# Fitting an antibody to the HicA toxin, one side chain at a time

A protein surface that mixes charged and oily groups poses an awkward chemical problem. Covering nonpolar side chains is usually favorable, but covering their polar neighbors strips away water that a binder must somehow replace. The site considered here has that mixed character, spread across helix, strand and loop. It belongs to HicA, the toxin component of a bacterial toxin-antitoxin system.

Target sequence: MSKWDKLLTRICALQKDIRFDELCKVLESYGYEMKTPKSGSSHCTFRKSGCRPITIPKHEPIKKVYVEMVKQIVESEAINDENLS

The binder was an antibody Fv, the paired variable domains of a heavy chain and a light chain.

Starting design: VH: QVQLVQSGAEVKKPGSSVKVSCKASGYTFTDGQINWVRQAPGQGLEYLGIIVPRFDYTNYNEKFKGRVTITADKSTSTAYMELSSLRSEDTAVYYCARKNFPILRLDEDIYVWGQGTMVTVSS VL: DVVMTQSPLSLPVTLGQPASISCRSSQSHLEDDGAANLYWFQQRPGQSPRRLIYQVSYRDSGVPDRFSGSGSGTDFTLKISRVEAEDVGVYYCMQEFHFINTFGQGTKLEIK

In silico complex, binder last:
Amino acid sequence: MSKWDKLLTRICALQKDIRFDELCKVLESYGYEMKTPKSGSSHCTFRKSGCRPITIPKHEPIKKVYVEMVKQIVESEAINDENLS
Amino acid sequence: QVQLVQSGAEVKKPGSSVKVSCKASGYTFTDGQINWVRQAPGQGLEYLGIIVPRFDYTNYNEKFKGRVTITADKSTSTAYMELSSLRSEDTAVYYCARKNFPILRLDEDIYVWGQGTMVTVSS
Amino acid sequence: DVVMTQSPLSLPVTLGQPASISCRSSQSHLEDDGAANLYWFQQRPGQSPRRLIYQVSYRDSGVPDRFSGSGSGTDFTLKISRVEAEDVGVYYCMQEFHFINTFGQGTKLEIK
């Protein structure tokens, strides 16, 4: 199982040890662009055309409600791949 | 269709508590988030807090932290807001409002309000 | 600690004329992306609020195209290109940030 596949598995399991940089990598792989925050910001915002922006706090540990935002993107892509639609 | 139906009006004495219910239908309850908002007579909208039922995740307006408790019962698709230590200033219409969670495409974003629940606090 | 400031708070308008409502978020290190979850709500007399605009500029289903939202950074605007009698009510901006929702004070639109 690749490091990538292990990361997606950990995210979909809502594990407590997901790092901020790991969520960034996954969001970027699904076409989200990280917007550089202004000085003093405690968060980063990710944007993708036609999608709601996603704001993730930088402070670890990352709460499950934020990991869930990324998990839903991962699961949506997996469901589309499986449906032969 | 998405609907939020709230419990009926209540008259309460100062120092007591009130618990307002918000029954959701027309969507999978764990796919949304429920916001609670109030409006005192002749006043603007004031945010109280939120619940994401899938995780029992809550976040409260600091003004009300310690007095407000928001819960959800997934088996009945119902959210609850309880406000304790009531004062006359808590007289307001209390609304629940729902939007999608998790993050969806913009064209799937649905925002629905309940009918409101009048809570009157008088001695 | 976001504060949303609307102006004007009272807006008398002649039927058929344009109307414009401003909303400004406090800046205390808030980024443009926080403001990207910027909503406009309409509350007609005696009714629950109704969403008009989400994410700054997207109209909700069934909202007439005479309503438009714009803005960036900390400054946002709701415009009504031609006010109709049914537009009477109170308009609120709202910003969502880290599950915190902050409403502006409201702008009461009246026909003069």

Residues are numbered sequentially along each chain, without a standard antibody scheme. Each variant carried one substitution and was compared with the running best. All structures were modelled, and computation alone decided whether a substitution strengthened binding, weakened it or left it alone.

## 1. Light-chain Glu31→Asp

Shortening this acidic side chain in CDR-L1, one of the antigen-binding loops, left the ranking about the same. Neither the starting design nor the variant could be placed reliably on the target, so there were no trustworthy contacts to compare. The starting design remained the running best.

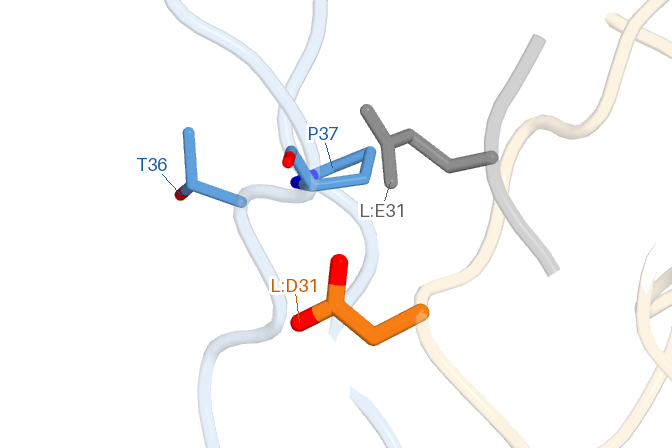
Light-chain Glu31→Asp near target Thr36 and Pro37, with the old binder laid onto the new pose, the old side chain in gray, the new one in orange and target residues in blue. The close-ups each come from a single predicted structure, whose polar contacts are dashed; the discussion ignores those that don't recur across predictions.

## 2. Heavy-chain Tyr57→Arg

Exchanging an aromatic ring in CDR-H2 for a flexible, positively charged side chain gave a variant that ranked lower. Its position on the target was again uncertain, leaving no structural explanation for the drop. Tyrosine stayed.

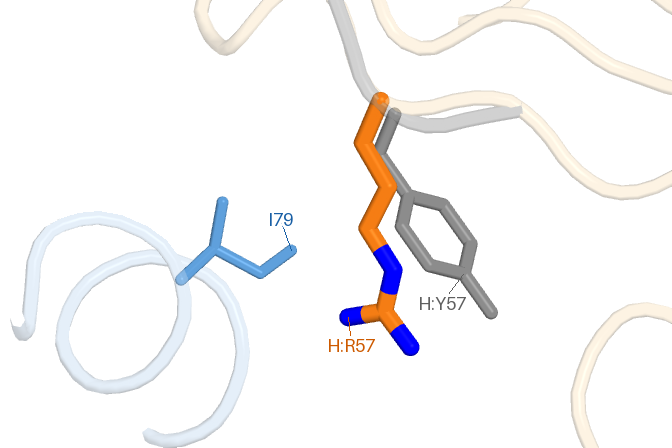
Heavy-chain Tyr57→Arg with target Ile79, the old binder superimposed on the new pose.

## 3. Light-chain His98→Leu

With leucine in place of histidine in CDR-L3, the design ranked far higher. A defined complex emerged, in which light-chain Leu98 rested against target Thr55, on a strand, and Tyr66, on a helix.

Histidine has ring nitrogens that need hydrogen-bond partners when buried. Leucine has no such requirement, and its branched hydrocarbon plausibly suited the threonine's methyl group and the tyrosine's ring. This variant became the running best, and Leu98 was carried forward.

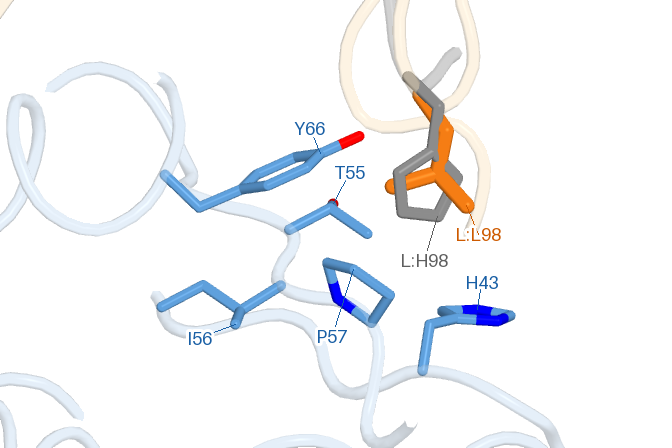
Light-chain His98→Leu among target His43, Thr55, Ile56, Pro57 and Tyr66.

## 4. Heavy-chain Lys99→Glu

Reversing this charge in CDR-H3 lowered the ranking. Locally, the chemistry looked attractive: lysine had sat near the similarly charged target Arg52, whereas glutamate formed a salt bridge with it. Heavy-chain Asn100 also gained a backbone hydrogen bond to that arginine, and light-chain Leu98 reached target Pro57.

The losses came in CDR-H2. Heavy-chain Val52 came away from target Val65, heavy-chain Phe55 left target Leu14, and heavy-chain Arg54 lost its salt bridge to target Glu68. These losses may have outweighed the better charge pairing, and the variant was set aside.

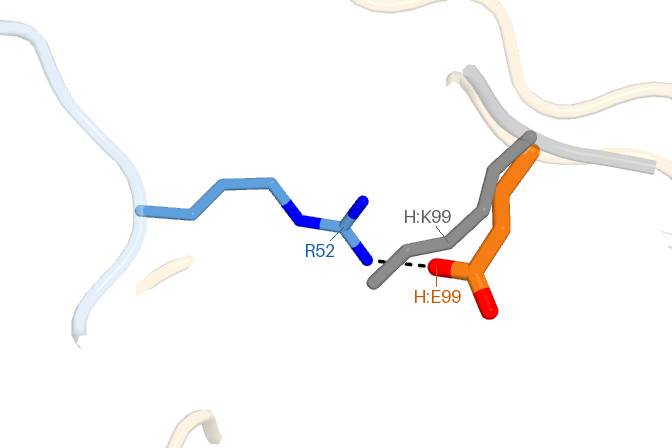
Heavy-chain Lys99→Glu beside target Arg52, with the old binder overlaid on the new pose.

## 5. Heavy-chain Leu106→Asn

A polar asparagine at this CDR-H3 position ranked about level with leucine. The leucine had lain along target Gly50, Cys51 and Arg52, its backbone hydrogen-bonded to that of Gly50. Asparagine only grazed the same loop. Packing between heavy-chain Phe101 and target Met69 also disappeared, as did a salt bridge between light-chain Glu96 and target Arg52.

The contacts did not explain why these losses cost so little. Leucine was retained.

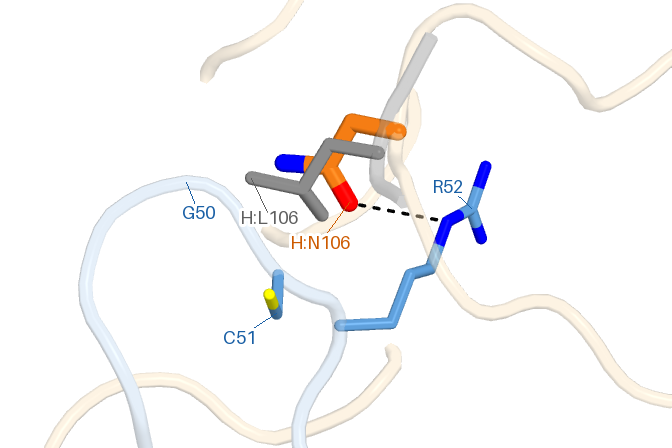
Heavy-chain Leu106→Asn alongside target Gly50, Cys51 and Arg52.

## 6. Light-chain Leu98→Asn

The same exchange in CDR-L3 ranked far lower. Asparagine still lay against target Tyr66 and added a hydrogen bond to it, but gave up leucine's contact with target Thr55. Elsewhere, heavy-chain Asp109 settled against target Arg52, while heavy-chain Leu104 lost its backbone hydrogen bond to that residue.

Leucine and asparagine are broadly similar in shape, so polarity was the likelier problem. The running best kept Leu98.

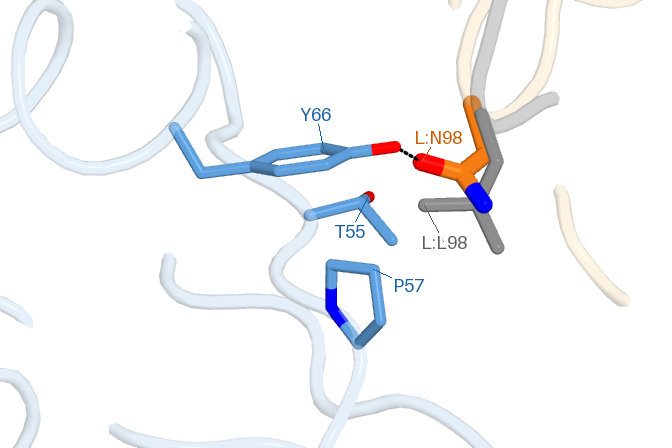
Light-chain Leu98→Asn with target Thr55, Pro57 and Tyr66.

## 7. Light-chain Leu98→Ser

Serine also ranked far lower than leucine. It touched target His43 and hydrogen-bonded to both His43 and Tyr66, but no longer packed against target Thr55 or Tyr66. The backbone bond between heavy-chain Leu106 and target Gly50 was lost too.

Interface hydrogen bonds largely replace bonds that the partners already made with water. Their net benefit was probably too small to repay the missing nonpolar contact, and serine was not kept.

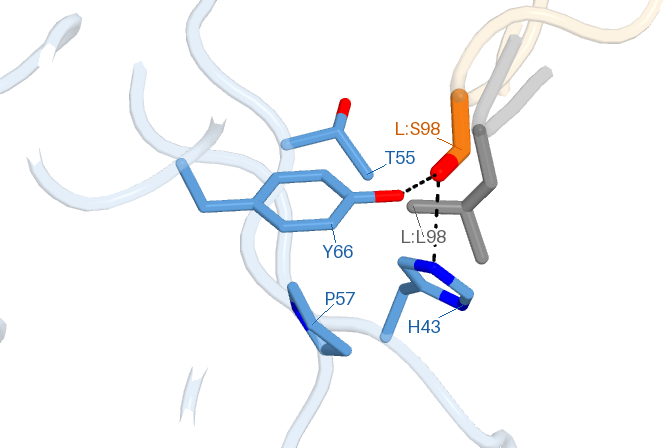
Light-chain Leu98→Ser with target His43, Thr55, Pro57 and Tyr66.

## 8. Light-chain Leu98→Arg

Placing arginine here sent the design far lower in the ranking. Where leucine had nestled against target Thr55 and Tyr66, this variant had no dependable docking geometry at all.

Histidine, asparagine, serine and arginine differ widely in size, yet all are polar and all fared much worse than leucine. The simplest inference was that this spot needed a hydrophobic side chain. Leu98 stayed.

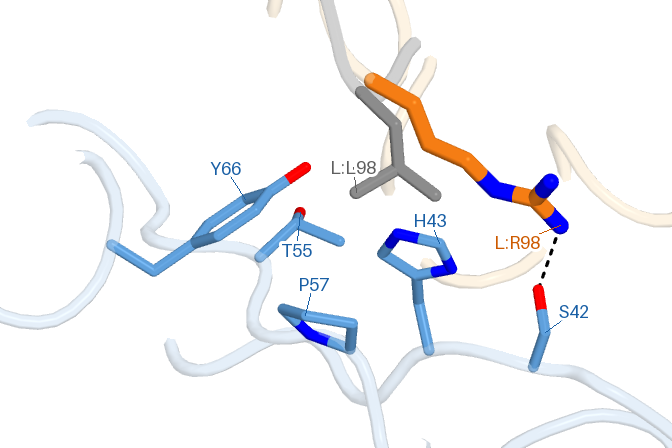
Light-chain Leu98→Arg with target Ser42, His43, Thr55, Pro57 and Tyr66.

## 9. Heavy-chain Phe55→Val

Trimming this CDR-H2 phenylalanine to valine produced a higher-ranking design. The ring had contacted target Leu14 as well as Lys64, Val65 and Glu68 on the helix. Valine kept the helical contacts and let go of Leu14, while heavy-chain Arg54 gained packing against target Glu68. Heavy-chain Tyr57 lost contact with target Lys63, and heavy-chain Pro102 with target Glu68 and Met69.

The smaller side chain may have let the loop sit more comfortably on the helix, although the contacts alone did not establish that. Val55 joined light-chain Leu98 in the running best.

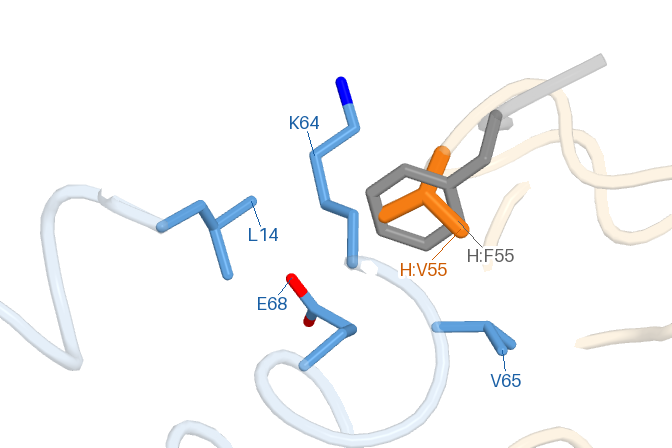
Heavy-chain Phe55→Val with target Leu14, Lys64, Val65 and Glu68.

## 10. Heavy-chain Val52→Leu

Leucine at this CDR-H2 position ranked lower than valine. Heavy-chain Val52 had sat against target Val65, which the longer leucine scarcely reached. Both side chains are hydrophobic, so shape probably mattered: valine branches next to the backbone, while leucine carries its bulk farther out. Valine was retained.

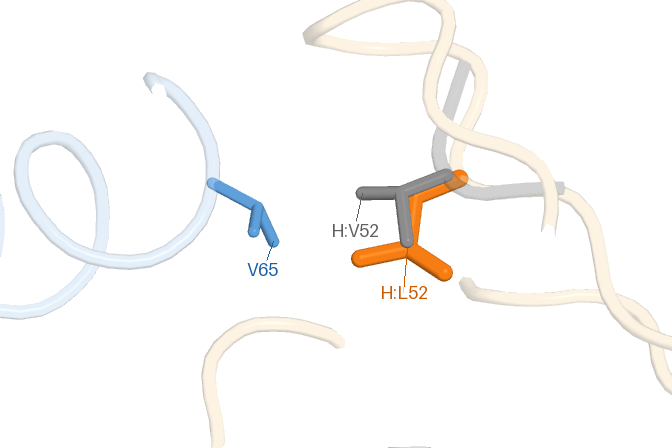
Heavy-chain Val52→Leu beside target Val65.

## 11. Light-chain Ala36→Tyr

Enlarging this CDR-L1 alanine to tyrosine made no appreciable difference to the ranking. Alanine had only brushed target Arg47, and tyrosine found no consistent partner on the target. The ring was apparently accommodated without adding anything, so alanine stayed.

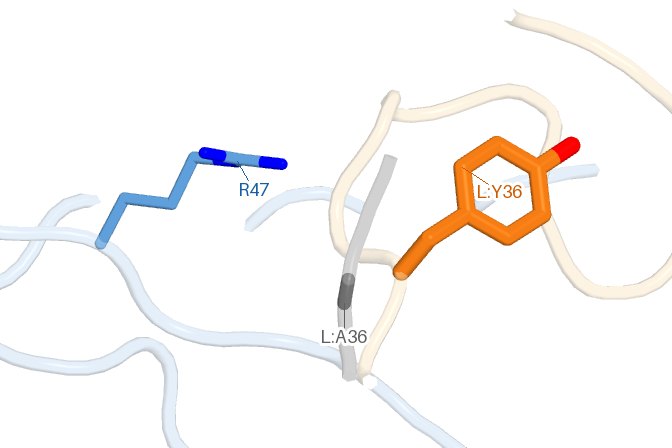
Light-chain Ala36→Tyr near target Arg47.

## 12. Heavy-chain Arg54→His

The design ranked lower with histidine at this CDR-H2 position. Arginine had both lain against target Glu68 and formed a salt bridge with it. Histidine preserved the packing but offered a hydrogen bond in place of the salt bridge, and heavy-chain Val52 lost its contact with target Val65.

Being shorter and mostly uncharged at neutral pH, histidine was probably a poorer match for the glutamate. Arg54 remained.

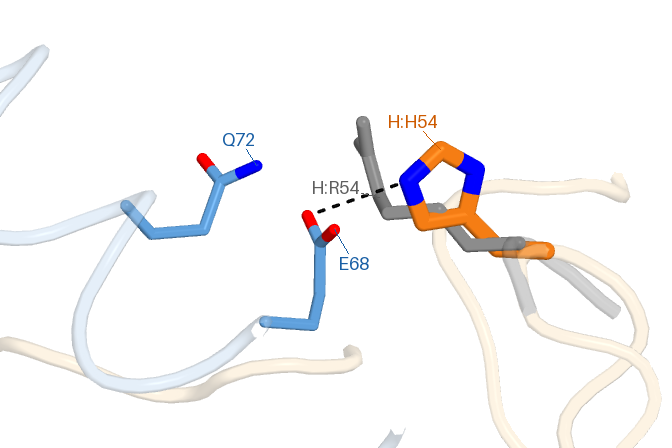
Heavy-chain Arg54→His with target Glu68 and Gln72.

## 13. Heavy-chain Phe101→Met

Swapping this CDR-H3 ring for a flexible methionine lowered the ranking. Phenylalanine had covered target Val65, Glu68 and Met69 on the helix, whereas methionine made only glancing contact with target Arg52 and Gln72.

The neighbors rearranged as well. Heavy-chain Pro102 shifted from target Gln72 to Met69, heavy-chain Ile103 shifted from target Arg52 to Ile73, and heavy-chain Leu104 left target Gln72. Light-chain Glu31 picked up target Pro37. The broad, rigid ring seemed to position the loop in a way methionine could not, and it was kept.

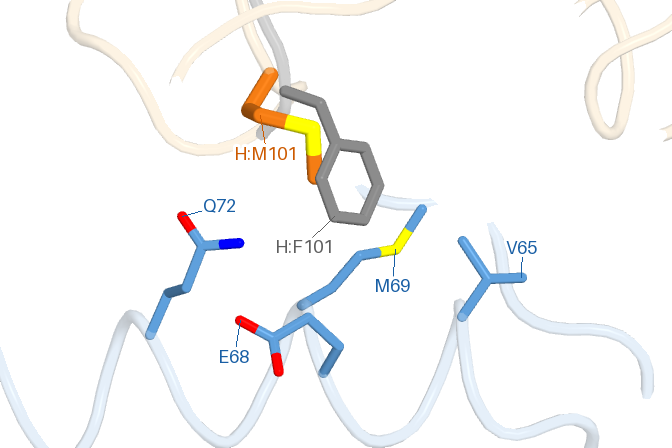
Heavy-chain Phe101→Met with target Val65, Glu68, Met69 and Gln72.

## 14. Light-chain Phe99→Ser

A serine in place of this CDR-L3 phenylalanine ranked lower. The ring had pressed against target Val65 and Tyr66, but serine managed only a faint touch on Tyr66. Heavy-chain Val52 also parted from target Val65. Removing the ring likely left this nonpolar stretch of helix poorly covered, and the running best kept Phe99.

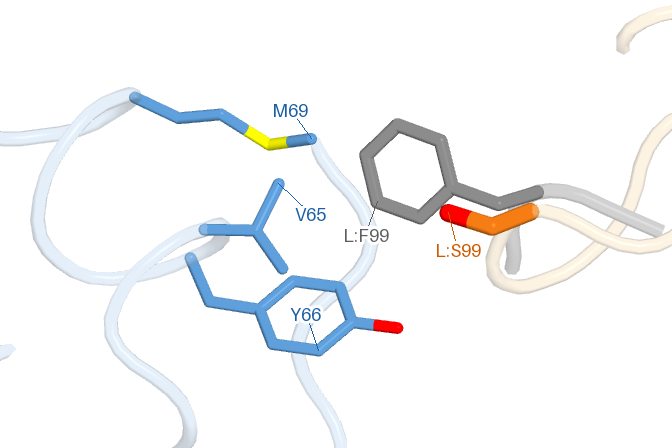
Light-chain Phe99→Ser with target Val65, Tyr66 and Met69.

## 15. Light-chain Asn37→Asp

Turning this CDR-L1 amide into an acid left the ranking essentially unchanged. A hydrogen bond to target Arg52 became a salt bridge, light-chain Tyr54 gained contact with the same arginine, and heavy-chain Leu104 met target Ile73.

However, light-chain Arg51, in the framework, now lay close to target Arg52. That repulsion, together with the cost of removing water from a carboxylate, may have cancelled the gains. Asparagine stayed.

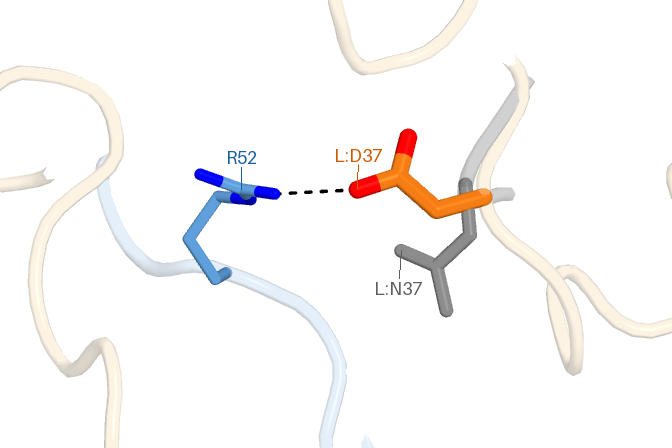
Light-chain Asn37→Asp beside target Arg52.

## 16. Light-chain Tyr39→Ala

Cutting this CDR-L1 tyrosine back to alanine resulted in a near tie. Tyrosine's hydrogen bond to target Arg52 vanished, and alanine made no lasting target contact. Meanwhile, heavy-chain Arg105 gained a hydrogen bond to the backbone of target Gly50, and light-chain Gln55 came to rest on target Arg52. Either these compensated or the original bond was worth little. The substitution was not carried forward.

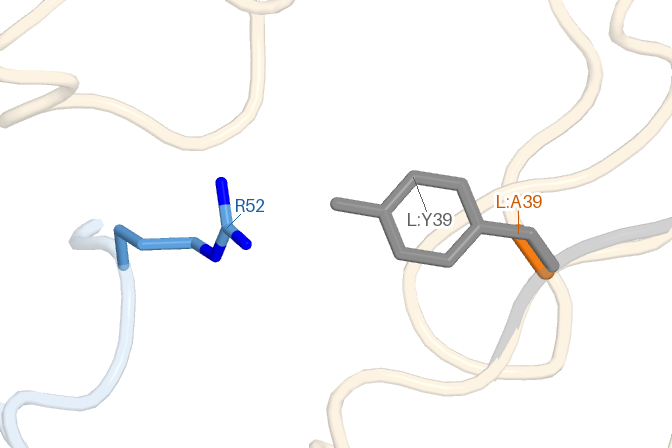
Light-chain Tyr39→Ala beside target Arg52.

## 17. Heavy-chain Lys99→Glu

Made on the running best that now contained heavy-chain Val55, this CDR-H3 charge reversal ranked higher. As in variant 4, a like-charge encounter with target Arg52 became a salt bridge, but this time no contacts were lost elsewhere.

The two backgrounds differed only at heavy-chain position 55, so the value of glutamate depended on that residue. Perhaps the compact valine let CDR-H2 stay on the helix while CDR-H3 engaged the arginine, an arrangement that phenylalanine hindered. Glu99 was kept.

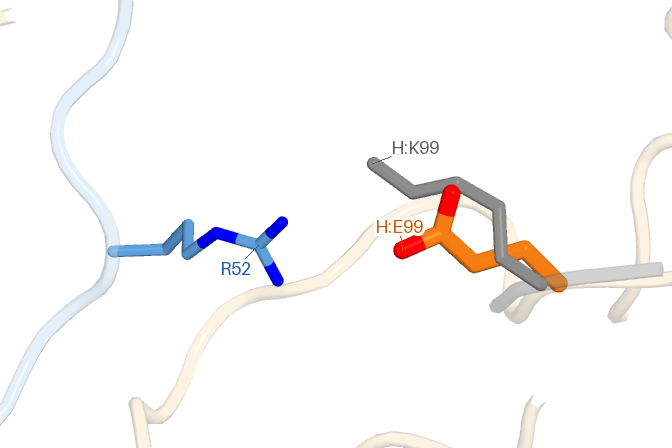
Heavy-chain Lys99→Glu beside target Arg52.

## The overall best design

The best design combined light-chain His98→Leu + heavy-chain Phe55→Val + heavy-chain Lys99→Glu. It ranked far higher than the start, and its interface was predicted with confidence.

Final sequence: VH: QVQLVQSGAEVKKPGSSVKVSCKASGYTFTDGQINWVRQAPGQGLEYLGIIVPRVDYTNYNEKFKGRVTITADKSTSTAYMELSSLRSEDTAVYYCARENFPILRLDEDIYVWGQGTMVTVSS VL: DVVMTQSPLSLPVTLGQPASISCRSSQSHLEDDGAANLYWFQQRPGQSPRRLIYQVSYRDSGVPDRFSGSGSGTDFTLKISRVEAEDVGVYYCMQEFLFINTFGQGTKLEIK

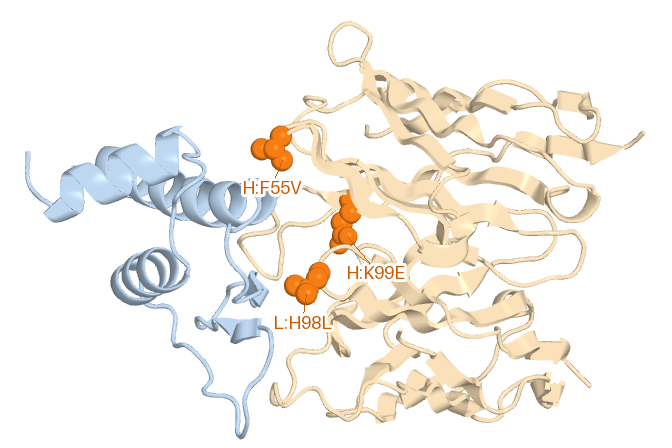
The whole final complex, with the target in pale blue, the binder in pale orange and side chains that differ from the start as orange spheres.

## What this target wants from a binder

Above all, the predictions favored nonpolar cover where the target's strand met its helix. Leucine at light-chain 98 supplied it, lying against target Thr55, Pro57 and Tyr66 in the final model. Phenylalanines at light-chain 99 and heavy-chain 101 extended that cover over target Val65 and Met69. At heavy-chain 52 and 55, compact valines were preferred to the larger side chains tried.

The predictions also favored opposite charges at particular places: heavy-chain Arg54 against target Glu68, and heavy-chain Glu99 against target Arg52, the latter with valine at heavy-chain 55. Heavy-chain Leu104 and Leu106 met the target loop through backbone hydrogen bonds, although position 106 tolerated asparagine. Light-chain 36, 37 and 39 were similarly indifferent to the substitutions tried.

For predicted binding, the things to avoid were polar or charged residues at light-chain 98, loss of either phenylalanine ring, extra bulk at the CDR-H2 valines, and loss of the positive charge facing target Glu68. An added hydrogen bond or salt bridge was no guarantee of progress, and the salt bridge that did raise the ranking left the rest of the interface intact.